The starting design was an antibody Fv set against a DUF1653 domain-containing protein from Bacillaceae, which it met mainly through its heavy chain. All structures and outcomes described here were computed, and none was measured in an assay.

Target sequence: MDNKKVKIYRYYKGGIYLVTGKGKQTGTNEEMVIYEDAKGNTWIEPQSTFMADIEVCGVKVPRFEHLGNFYKSN

Starting design: VH: EVQLVQSGAEVKKPGSSVKVSCKASGYTFTDHFIHWVRQAPGQGLEWIGEILPYWELAKYNQKFKDRATLTVDKSTSTAYMELSSLRSEDTAVYYCARAENGPYGGYLDVWGQGTLVTVSS VL: DIQMTQSPSSVSASVGDRVTITCKASQSIRNRLAWYQQKPGKSPKLLIYKVGNLQSGVPSRFSDSGSGTDFTLTISSLQPEDFATYFCQQIKHSSSTFGGGTKVEIK

Predicted starting complex, target first:
């Protein structure tokens, strides 16, 4: 597996997040996204919620906007 | 006050490299993308790439990906852009700029003063 | 890559004139556009982002409109300090591209 590229997202309320993995919640089999903030915290939520659109001032926007693929600079 | 202060002008020969620095102050350096944009004399703005200092992750305009390297030094709040294999068409003013990271950010709200790089024999 | 076509390349105008500058994107960028002003020898300065959002300190005579592929910057009553070059930028995705610029000069 090539793990050099990483996925970076912007949250609709602001802030940049790094997706580190995916998994299934035991019991429910719900797909989950694992991600970090720029303060070292790790977050987990359902992929359906992570990938959803949300309405802001009458406009549908992605809850987490994919900023493309990034690579380690060193 | 948020500031980006760049290194001074440089004169380079074709085939050499240049490394431009961009020192940030007045905000949390690791929270914002730093973009690099250049402007050839009398020309428009051309995006080179961006770096996110917290994770030291960079993305490049495909035109530059084989010659440009973006790095940071988090301890000094400084971003760097290195361009190798210089040609005369690389003569330009090179800017660093901070991207706003709020809702639907990506716009460049603070710019450095620019660094003239002249490539000539 | 998303190409940004900006027109006109230059415009001659007098103080008090209404000036309109357009940008056309090669594919939809929804409302993810920014406008910059650049005076000679200076860095660009952000004017408007995400269509309709004036940066702090920007006079209300500046406005923009558009969605999808066609966007317009308007200066409702040109002032002496508004003679400059203006650039649009698509901010939808990572390969951020700029329009070619529009020079607004005194008639």
């Amino acid at each position: 597996m090539d793990n050099k590229k990483v996925k970076i997202y912007r949250y609709y309320k602001g802030g940049i997040y790094l997706v580190t993995g995916k998994g299934k919640q035991t019991g429910t089999n719900e797909e989950m996204v694992i991600y970090e903030d720029a303060k070292g915290n790790t977050w987990i939520e359902p992929q359906s919620t992570f990938m959803a659109d949300i309405e802001v001032c009458g406009v549908k926007v992605p809850r987490f906007e994919h900023l493309g693929n990034f690579y380690k600079s060193n | 006050e948020v500031q980006l202060v760049q290194s001074g002008a440089e004169v380079k020969k074709p085939g050499s490299s240049v490394k431009v620095s961009c020192k940030a102050s007045g905000y949390t350096f690791t929270d914002h993308f730093i973009h690099w944009v250049r402007q050839a004399p009398g020309q428009g703005l051309e995006w080179i790439g961006e770096i996110l200092p917290y994770w030291e992750l960079a993305k490049y305009n495909q035109k530059f990906k084989d010659r440009a390297t973006l790095t940071v030094d988090k301890s000094t709040s400084t971003a760097y852009m290195e361009l190798s294999s210089l040609r005369s068409e690389d003569t330009a003013v090179y800017y660093c700029a901070r991207a706003e990271n709020g809702p639907y950010g990506g716009y460049l709200d603070v710019w450095g003063q620019g660094t003239l790089v002249t490539v000539s024999s | 890559d998303i190409q940004m076509t900006q027109s006109p390349s230059s415009v001659s105008a007098s103080v008090g004139d209404r000036v309109t500058i357009t940008c056309k994107a090669s594919q939809s960028i929804r409302n993810r556009l920014a406008w910059y002003q650049q005076k000679p020898g200076k860095s660009p300065k952000l004017l408007i982002y995400k269509v309709g959002n004036l940066q702090s300190g920007v006079p209300s005579r500046f406005s923009d409109s558009g969605s999808g592929t066609d966007f317009t910057l308007t200066i409702s009553s040109l002032q002496p300090e508004d003679f400059a070059t203006y650039f649009c930028q698509q901010i939808k995705h990572s390969s951020s591209t700029f329009g070619g610029g529009t020079k607004v000069e005194i008639k």

Residues are numbered sequentially along each chain, not by an antibody scheme. In CDR-H2, heavy Trp55 lay across target Ile8, Ile16 to Leu18 and Glu36 to Ala38. Heavy Leu57 rested against target Val6, Ile8 and Phe70 to Lys72, while heavy Glu56 and Ala58 formed backbone hydrogen bonds with target Ser73 and Tyr71. In CDR-H3, the backbone of heavy Asn101 paired with target Gly15. Light Arg32 added a salt bridge to target Glu65.

## Design 1

Heavy F33I, W55Y and E56D, together with light H93Y, ranked lower than the start. Heavy Tyr55 hydrogen-bonded to the target backbone but lacked tryptophan's contacts with target Ile8, Ile16 and Tyr17. Heavy Ile33 no longer reached target Phe70, heavy Asp56 lost the bonds to target Ser73, and light Tyr93 left target Leu67. Reduced nonpolar coverage was a plausible cause, though no single swap could be blamed.

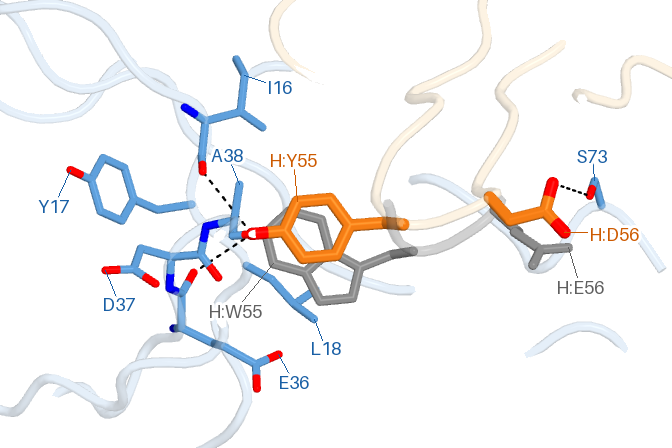
Heavy W55Y and E56D, with old side chains in gray, new ones in orange, and target residues including Leu18, Glu36 and Ser73 in blue. Here and below, any dashes link polar atoms that lie close in one sampled model; a bond that most other predictions lack is treated as absent in the text.

## Design 2

Heavy A58V was predicted to improve binding and became the running best. Valine kept alanine's backbone hydrogen bond with target Tyr71 and added contact with that residue and target Ser73. Its branched side chain favors an extended backbone, so it may have supported the strand pairing while covering more surface.

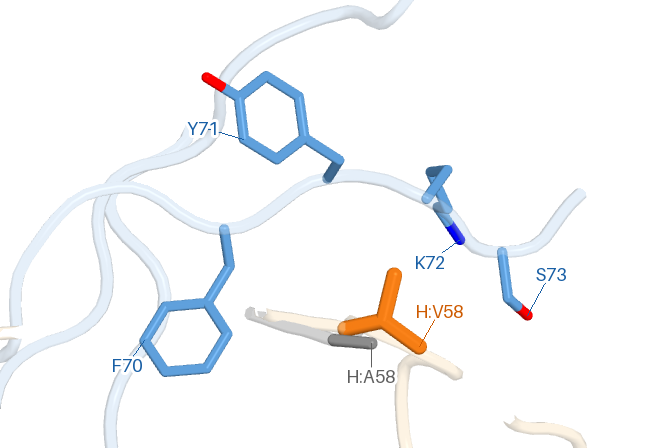
Heavy A58V beside target Phe70, Tyr71, Lys72 and Ser73.

## Design 3

With heavy H32Y and G106D plus light I91T and S96T, predicted binding was essentially unchanged, and the swaps were not kept. Heavy Asp106 formed a salt bridge with target Arg10, which glycine had only grazed. The other three positions had no stable contact before or after. The new ion pair may have done little more than repay the cost of shedding water.

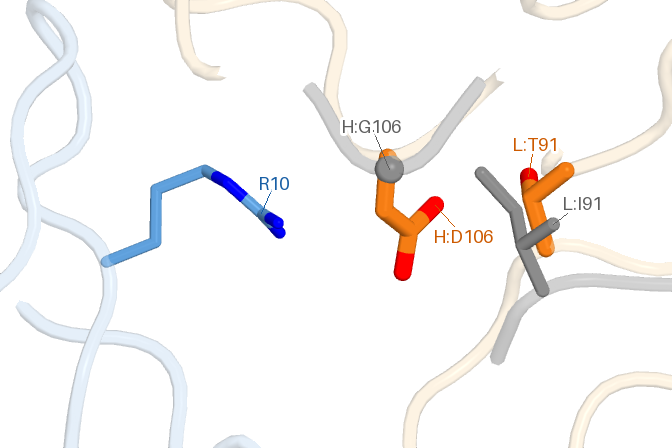
Heavy G106D and light I91T, shown with target Arg10.

## Design 4

The combination of heavy Y54A, L57Y and G105P with light R32S ranked far lower than the running best. Heavy Ala54 lacked tyrosine's hydrogen bond to target Gly40. Light Ser32 gave up the salt bridge to target Glu65, although it also removed a positive charge near target Arg10. Heavy Tyr57 reached target Leu18 and heavy Pro105 settled against target Arg10, but heavy Pro103 left target Lys13. Lost polar bonds, extra bulk or a stiffer loop could each have contributed.

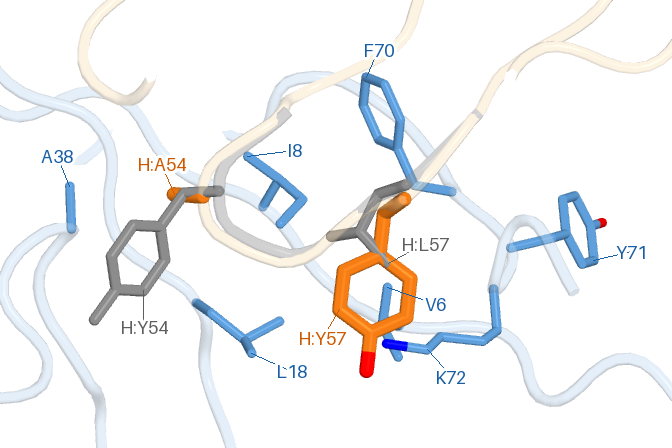
Heavy L57Y and Y54A among target residues including Val6, Leu18, Ala38 and Phe70.

## Design 5

Heavy D31S had a neutral predicted effect and was set aside. Aspartate and serine both merely brushed target Ala38, suggesting that the charge at this peripheral position mattered little.

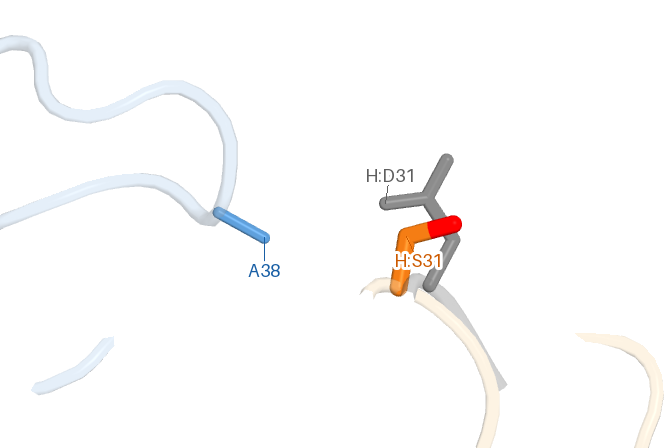
Heavy D31S near target Ala38.

## Design 6

Heavy E50W was predicted to impair binding. Tryptophan lay against target Phe70, as glutamate had. Nearby, heavy Leu52 gained contact with target Ile8, but heavy Lys59 lost its hydrogen bond to the backbone of target Leu67. The large ring may have crowded its neighbors without finding a new partner of its own.

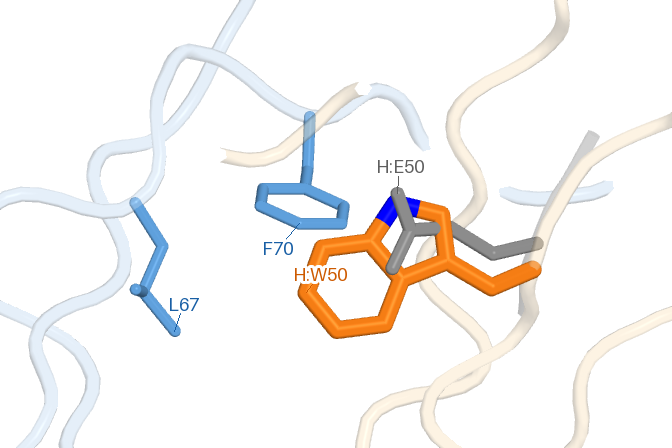
Heavy E50W beside target Leu67 and Phe70.

## Design 7

Heavy G106N ranked about level with the running best and was not retained. Asparagine turned a glancing contact with target Arg10 into a hydrogen bond, and heavy Pro103 gained contact with target Gly14. As with the earlier aspartate, a polar partner for this arginine brought no evident advantage.

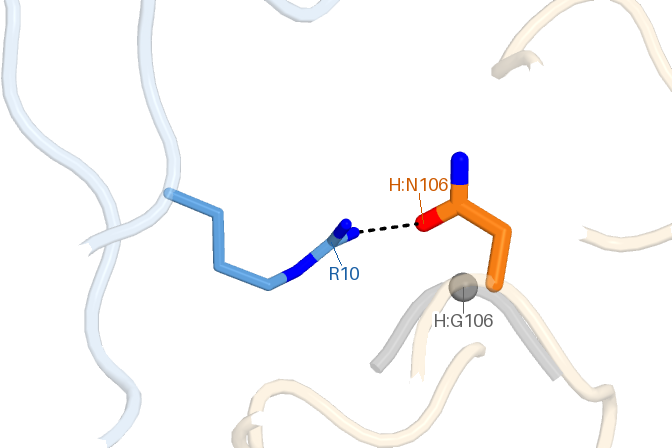
Heavy G106N with target Arg10.

## Design 8

Predicted binding was about the same after heavy K59M, so lysine stayed. Methionine could not make lysine's hydrogen bond to target Leu67, but it remained against target Phe70 and extended along target Gly68 and Asn69. The added surface contact may have offset the missing bond.

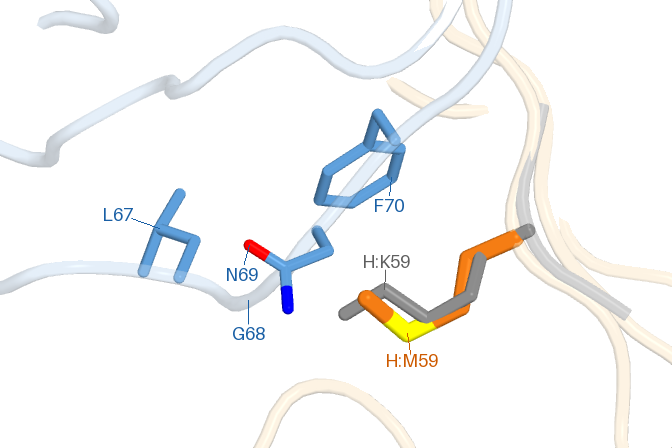
Heavy K59M along target Leu67, Gly68, Asn69 and Phe70.

## Design 9

Heavy D31S, G106H and Y107G with light R32Y left the ranking essentially unchanged and were not carried forward. Light Tyr32 lay against target Glu65 and replaced the salt bridge with a hydrogen bond, while removing the like charge near target Arg10. That may have been an even trade. Heavy Ser31 still only skimmed target Ala38, and heavy His106 and Gly107 made no lasting contact.

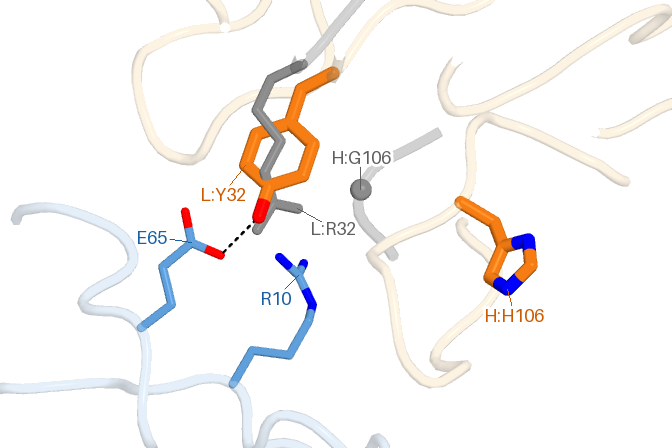
Light R32Y and heavy G106H with target Arg10 and Glu65.

## Design 10

The predicted effect of heavy L57V was positive, and it joined heavy A58V in the running best. In the preceding best, leucine had touched target Val6, Phe70 and Lys72. Valine kept these and also met target Ile8 and Tyr71. A smaller side chain thus made broader contact, perhaps because its compact, strand-favoring shape let the loop sit closer to this largely nonpolar patch.

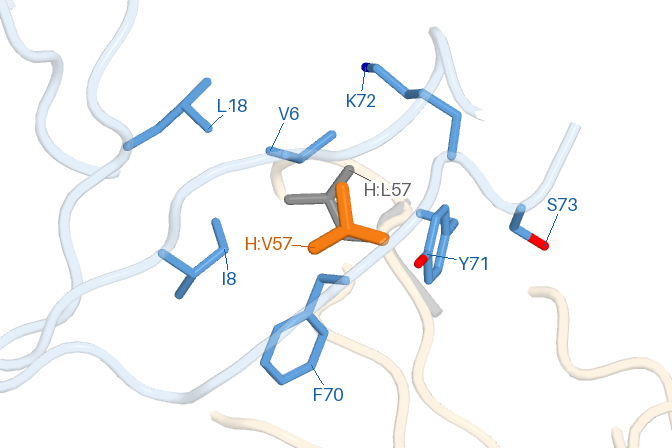
Heavy L57V among target residues including Val6, Ile8, Phe70 and Tyr71.

## Design 11

Heavy L52I made no appreciable difference to predicted binding, and the running best stood. Leucine had leaned on target Ile16, whereas isoleucine met target Ile8 and Phe70. Heavy Tyr54 and Trp55 gained contact with target Lys39 and Ile8, respectively, but heavy Phe33 lost target Phe70. The swap seemed mainly to redistribute nonpolar contact.

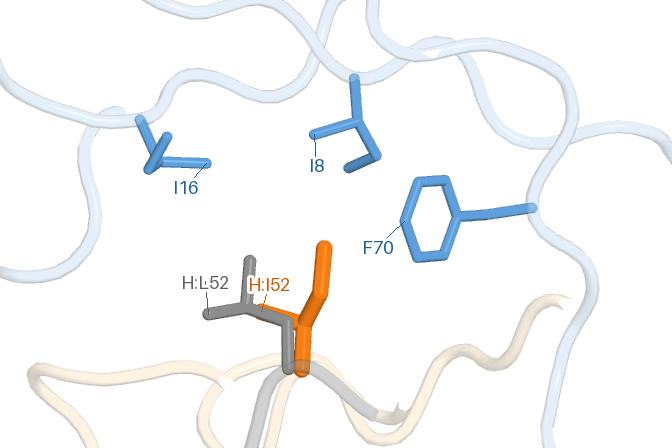
Heavy L52I with target Ile8, Ile16 and Phe70.

## Design 12

Heavy W55Y, V57L, V58A and G105K together greatly reduced predicted binding. Heavy Tyr55 bonded to the backbone of target Glu36 and Asp37, but of the surface tryptophan had covered it stayed against only target Leu18. Heavy Leu57 and Ala58 undid both earlier gains. The backbone of heavy Lys105 bonded to target Arg10, while heavy Asn101 lost its pairing with target Gly15. The reversions probably explained part of the drop, with the other swaps' shares unresolved.

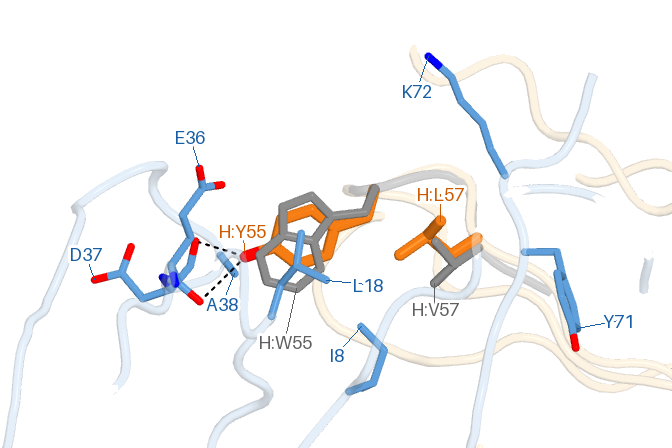
Heavy W55Y and V57L with target residues including Ile8, Leu18, Glu36 and Tyr71.

## Design 13

A design carrying heavy E50F, E56S, V58F and G102R ranked much lower. Heavy Phe50 kept contact with target Phe70, but heavy Lys59 lost its bond to target Leu67, as it had with heavy E50W. Heavy Ser56 lost the backbone pairing with target Ser73. Heavy Phe58 reached target Asn3 and Lys72, and the backbone of heavy Arg102 bonded to target Arg10. Despite those additions, the new rings may have disturbed how CDR-H2 lay along the target strand.

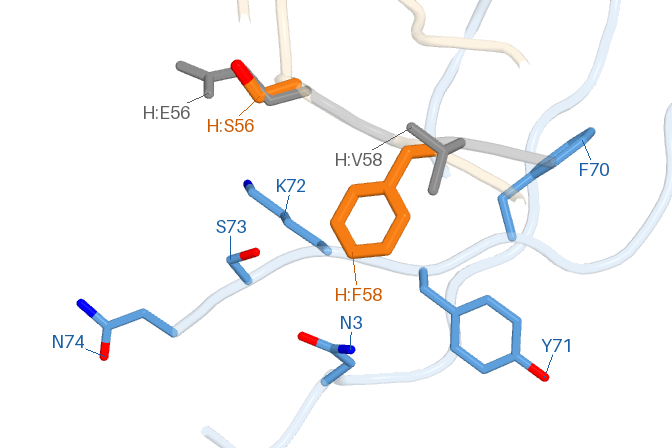
Heavy V58F and E56S near target Asn3 and Phe70 to Asn74.

## Design 14

For heavy L52I, V57L, V58A and L108F, the predicted effect was negative. Heavy Ile52 shifted toward target Ile8 and Phe70, as in its neutral solo test, and heavy position 108 stayed off the target. Heavy Ala58 lost valine's contact with target Ser73. Earlier single swaps made the two reversions the likeliest cause, although heavy Leu57 touched the same residues as valine, so its contacts offered no explanation.

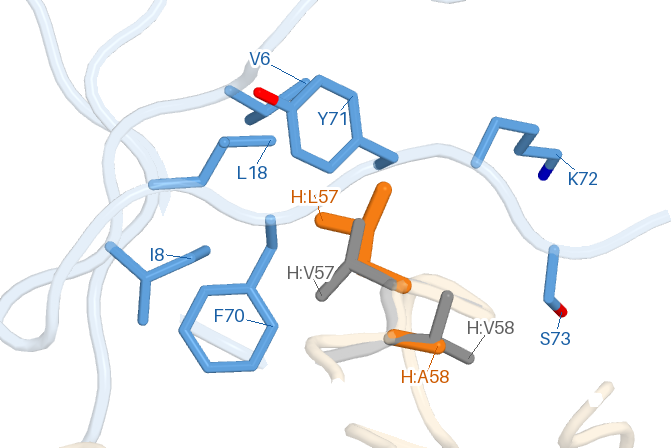
Heavy V57L and V58A beside target residues including Val6, Ile8, Tyr71 and Ser73.

## Design 15

Heavy G106R ranked about the same as the running best, and glycine remained. Arginine, like glycine, only grazed target Arg10, and it also brushed target Leu67. Its flexible side chain may have kept the two positive charges apart.

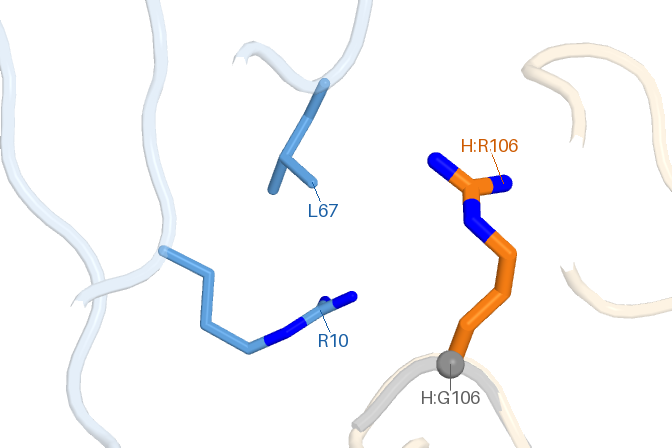
Heavy G106R near target Arg10 and Leu67.

## Design 16

Heavy L52I, N101F and Y107A with light I91T ranked higher, and all four entered the running best. Heavy Phe101 preserved asparagine's backbone bond with target Gly15 and added contact with the nonpolar target residues Ile16 and Ala38. The backbone of heavy Gly102 bonded to target Arg10. Heavy Ile52 again met target Ile8 and Phe70, while heavy Phe33 lost target Leu67 and Phe70.

Heavy Ala107 and light Thr91, like their predecessors, had no stable target contact, and heavy L52I alone had been neutral. Burial of the new phenyl ring was therefore a plausible explanation, but no design isolated it.

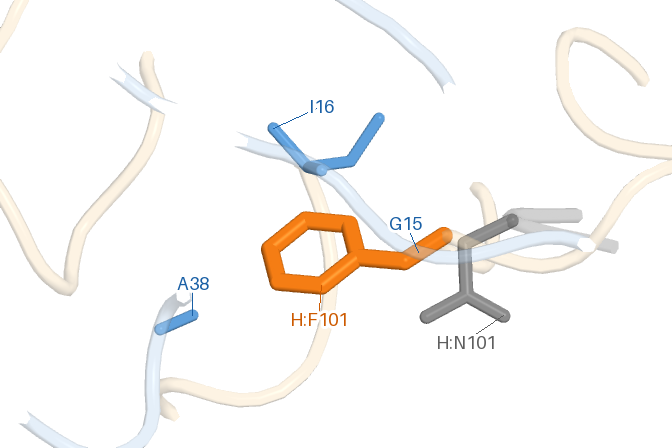
Heavy N101F with target Gly15, Ile16 and Ala38.

## Design 17

Heavy F33W, I52L, V57L and G105R were predicted to impair binding severely. Heavy Trp33 exchanged target Ile16 for Phe70, heavy Leu52 lost target Ile8 and Phe70, and heavy Leu57 lost target Tyr71. Heavy Arg105 reached target Leu67 but put a positive charge near target Arg10. CDR-H3 also lost its bonds to target Gly15 and Arg10 and its contact with target Lys13. Poorer packing and a displaced loop may both have contributed.

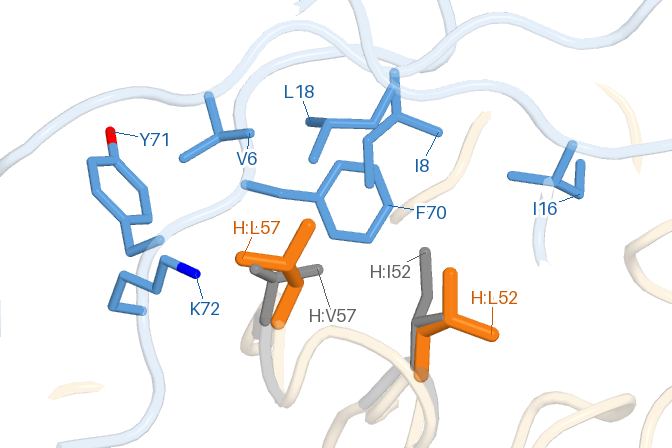
Heavy V57L and I52L among target residues including Ile8, Ile16, Phe70 and Tyr71.

## The final design and its lessons

Design 16 was the overall best and ranked far higher than the start, with a confidently predicted interface. It carried heavy L52I, L57V, A58V, N101F and Y107A, and light I91T.

Final design: VH: EVQLVQSGAEVKKPGSSVKVSCKASGYTFTDHFIHWVRQAPGQGLEWIGEIIPYWEVVKYNQKFKDRATLTVDKSTSTAYMELSSLRSEDTAVYYCARAEFGPYGGALDVWGQGTLVTVSS VL: DIQMTQSPSSVSASVGDRVTITCKASQSIRNRLAWYQQKPGKSPKLLIYKVGNLQSGVPSRFSDSGSGTDFTLTISSLQPEDFATYFCQQTKHSSSTFGGGTKVEIK

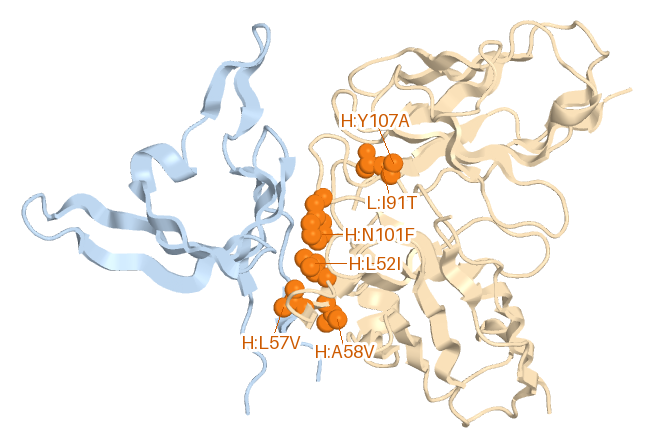
The whole final complex, with the target in pale blue, the binder in pale orange and side chains that differ from the start as orange spheres.

The predictions favored a binder that paired its backbone with target Tyr71, Ser73 and Gly15 and covered the nonpolar surface around target Val6, Ile8, Ile16 and Phe70. The firmest evidence supported compact, branched valines at heavy 57 and 58, each beneficial alone. Evidence from combined swaps pointed to a broad tryptophan at heavy 55, a hydrogen-bonding tyrosine at heavy 54, glutamate at heavy 56 and phenylalanine at heavy 33 and 101. Heavy 52 accepted leucine or isoleucine, and heavy 59 lysine or methionine.

The predictions argued against a large aromatic residue at heavy 50. Rings at heavy 57 or 58 and replacements of heavy Gly105 also looked risky, though they were tried only alongside other swaps. Changing heavy Asp31, or offering target Arg10 a polar partner from heavy 106, brought no predicted gain. Overall, the predictions favored close nonpolar fit that left the backbone hydrogen bonds intact.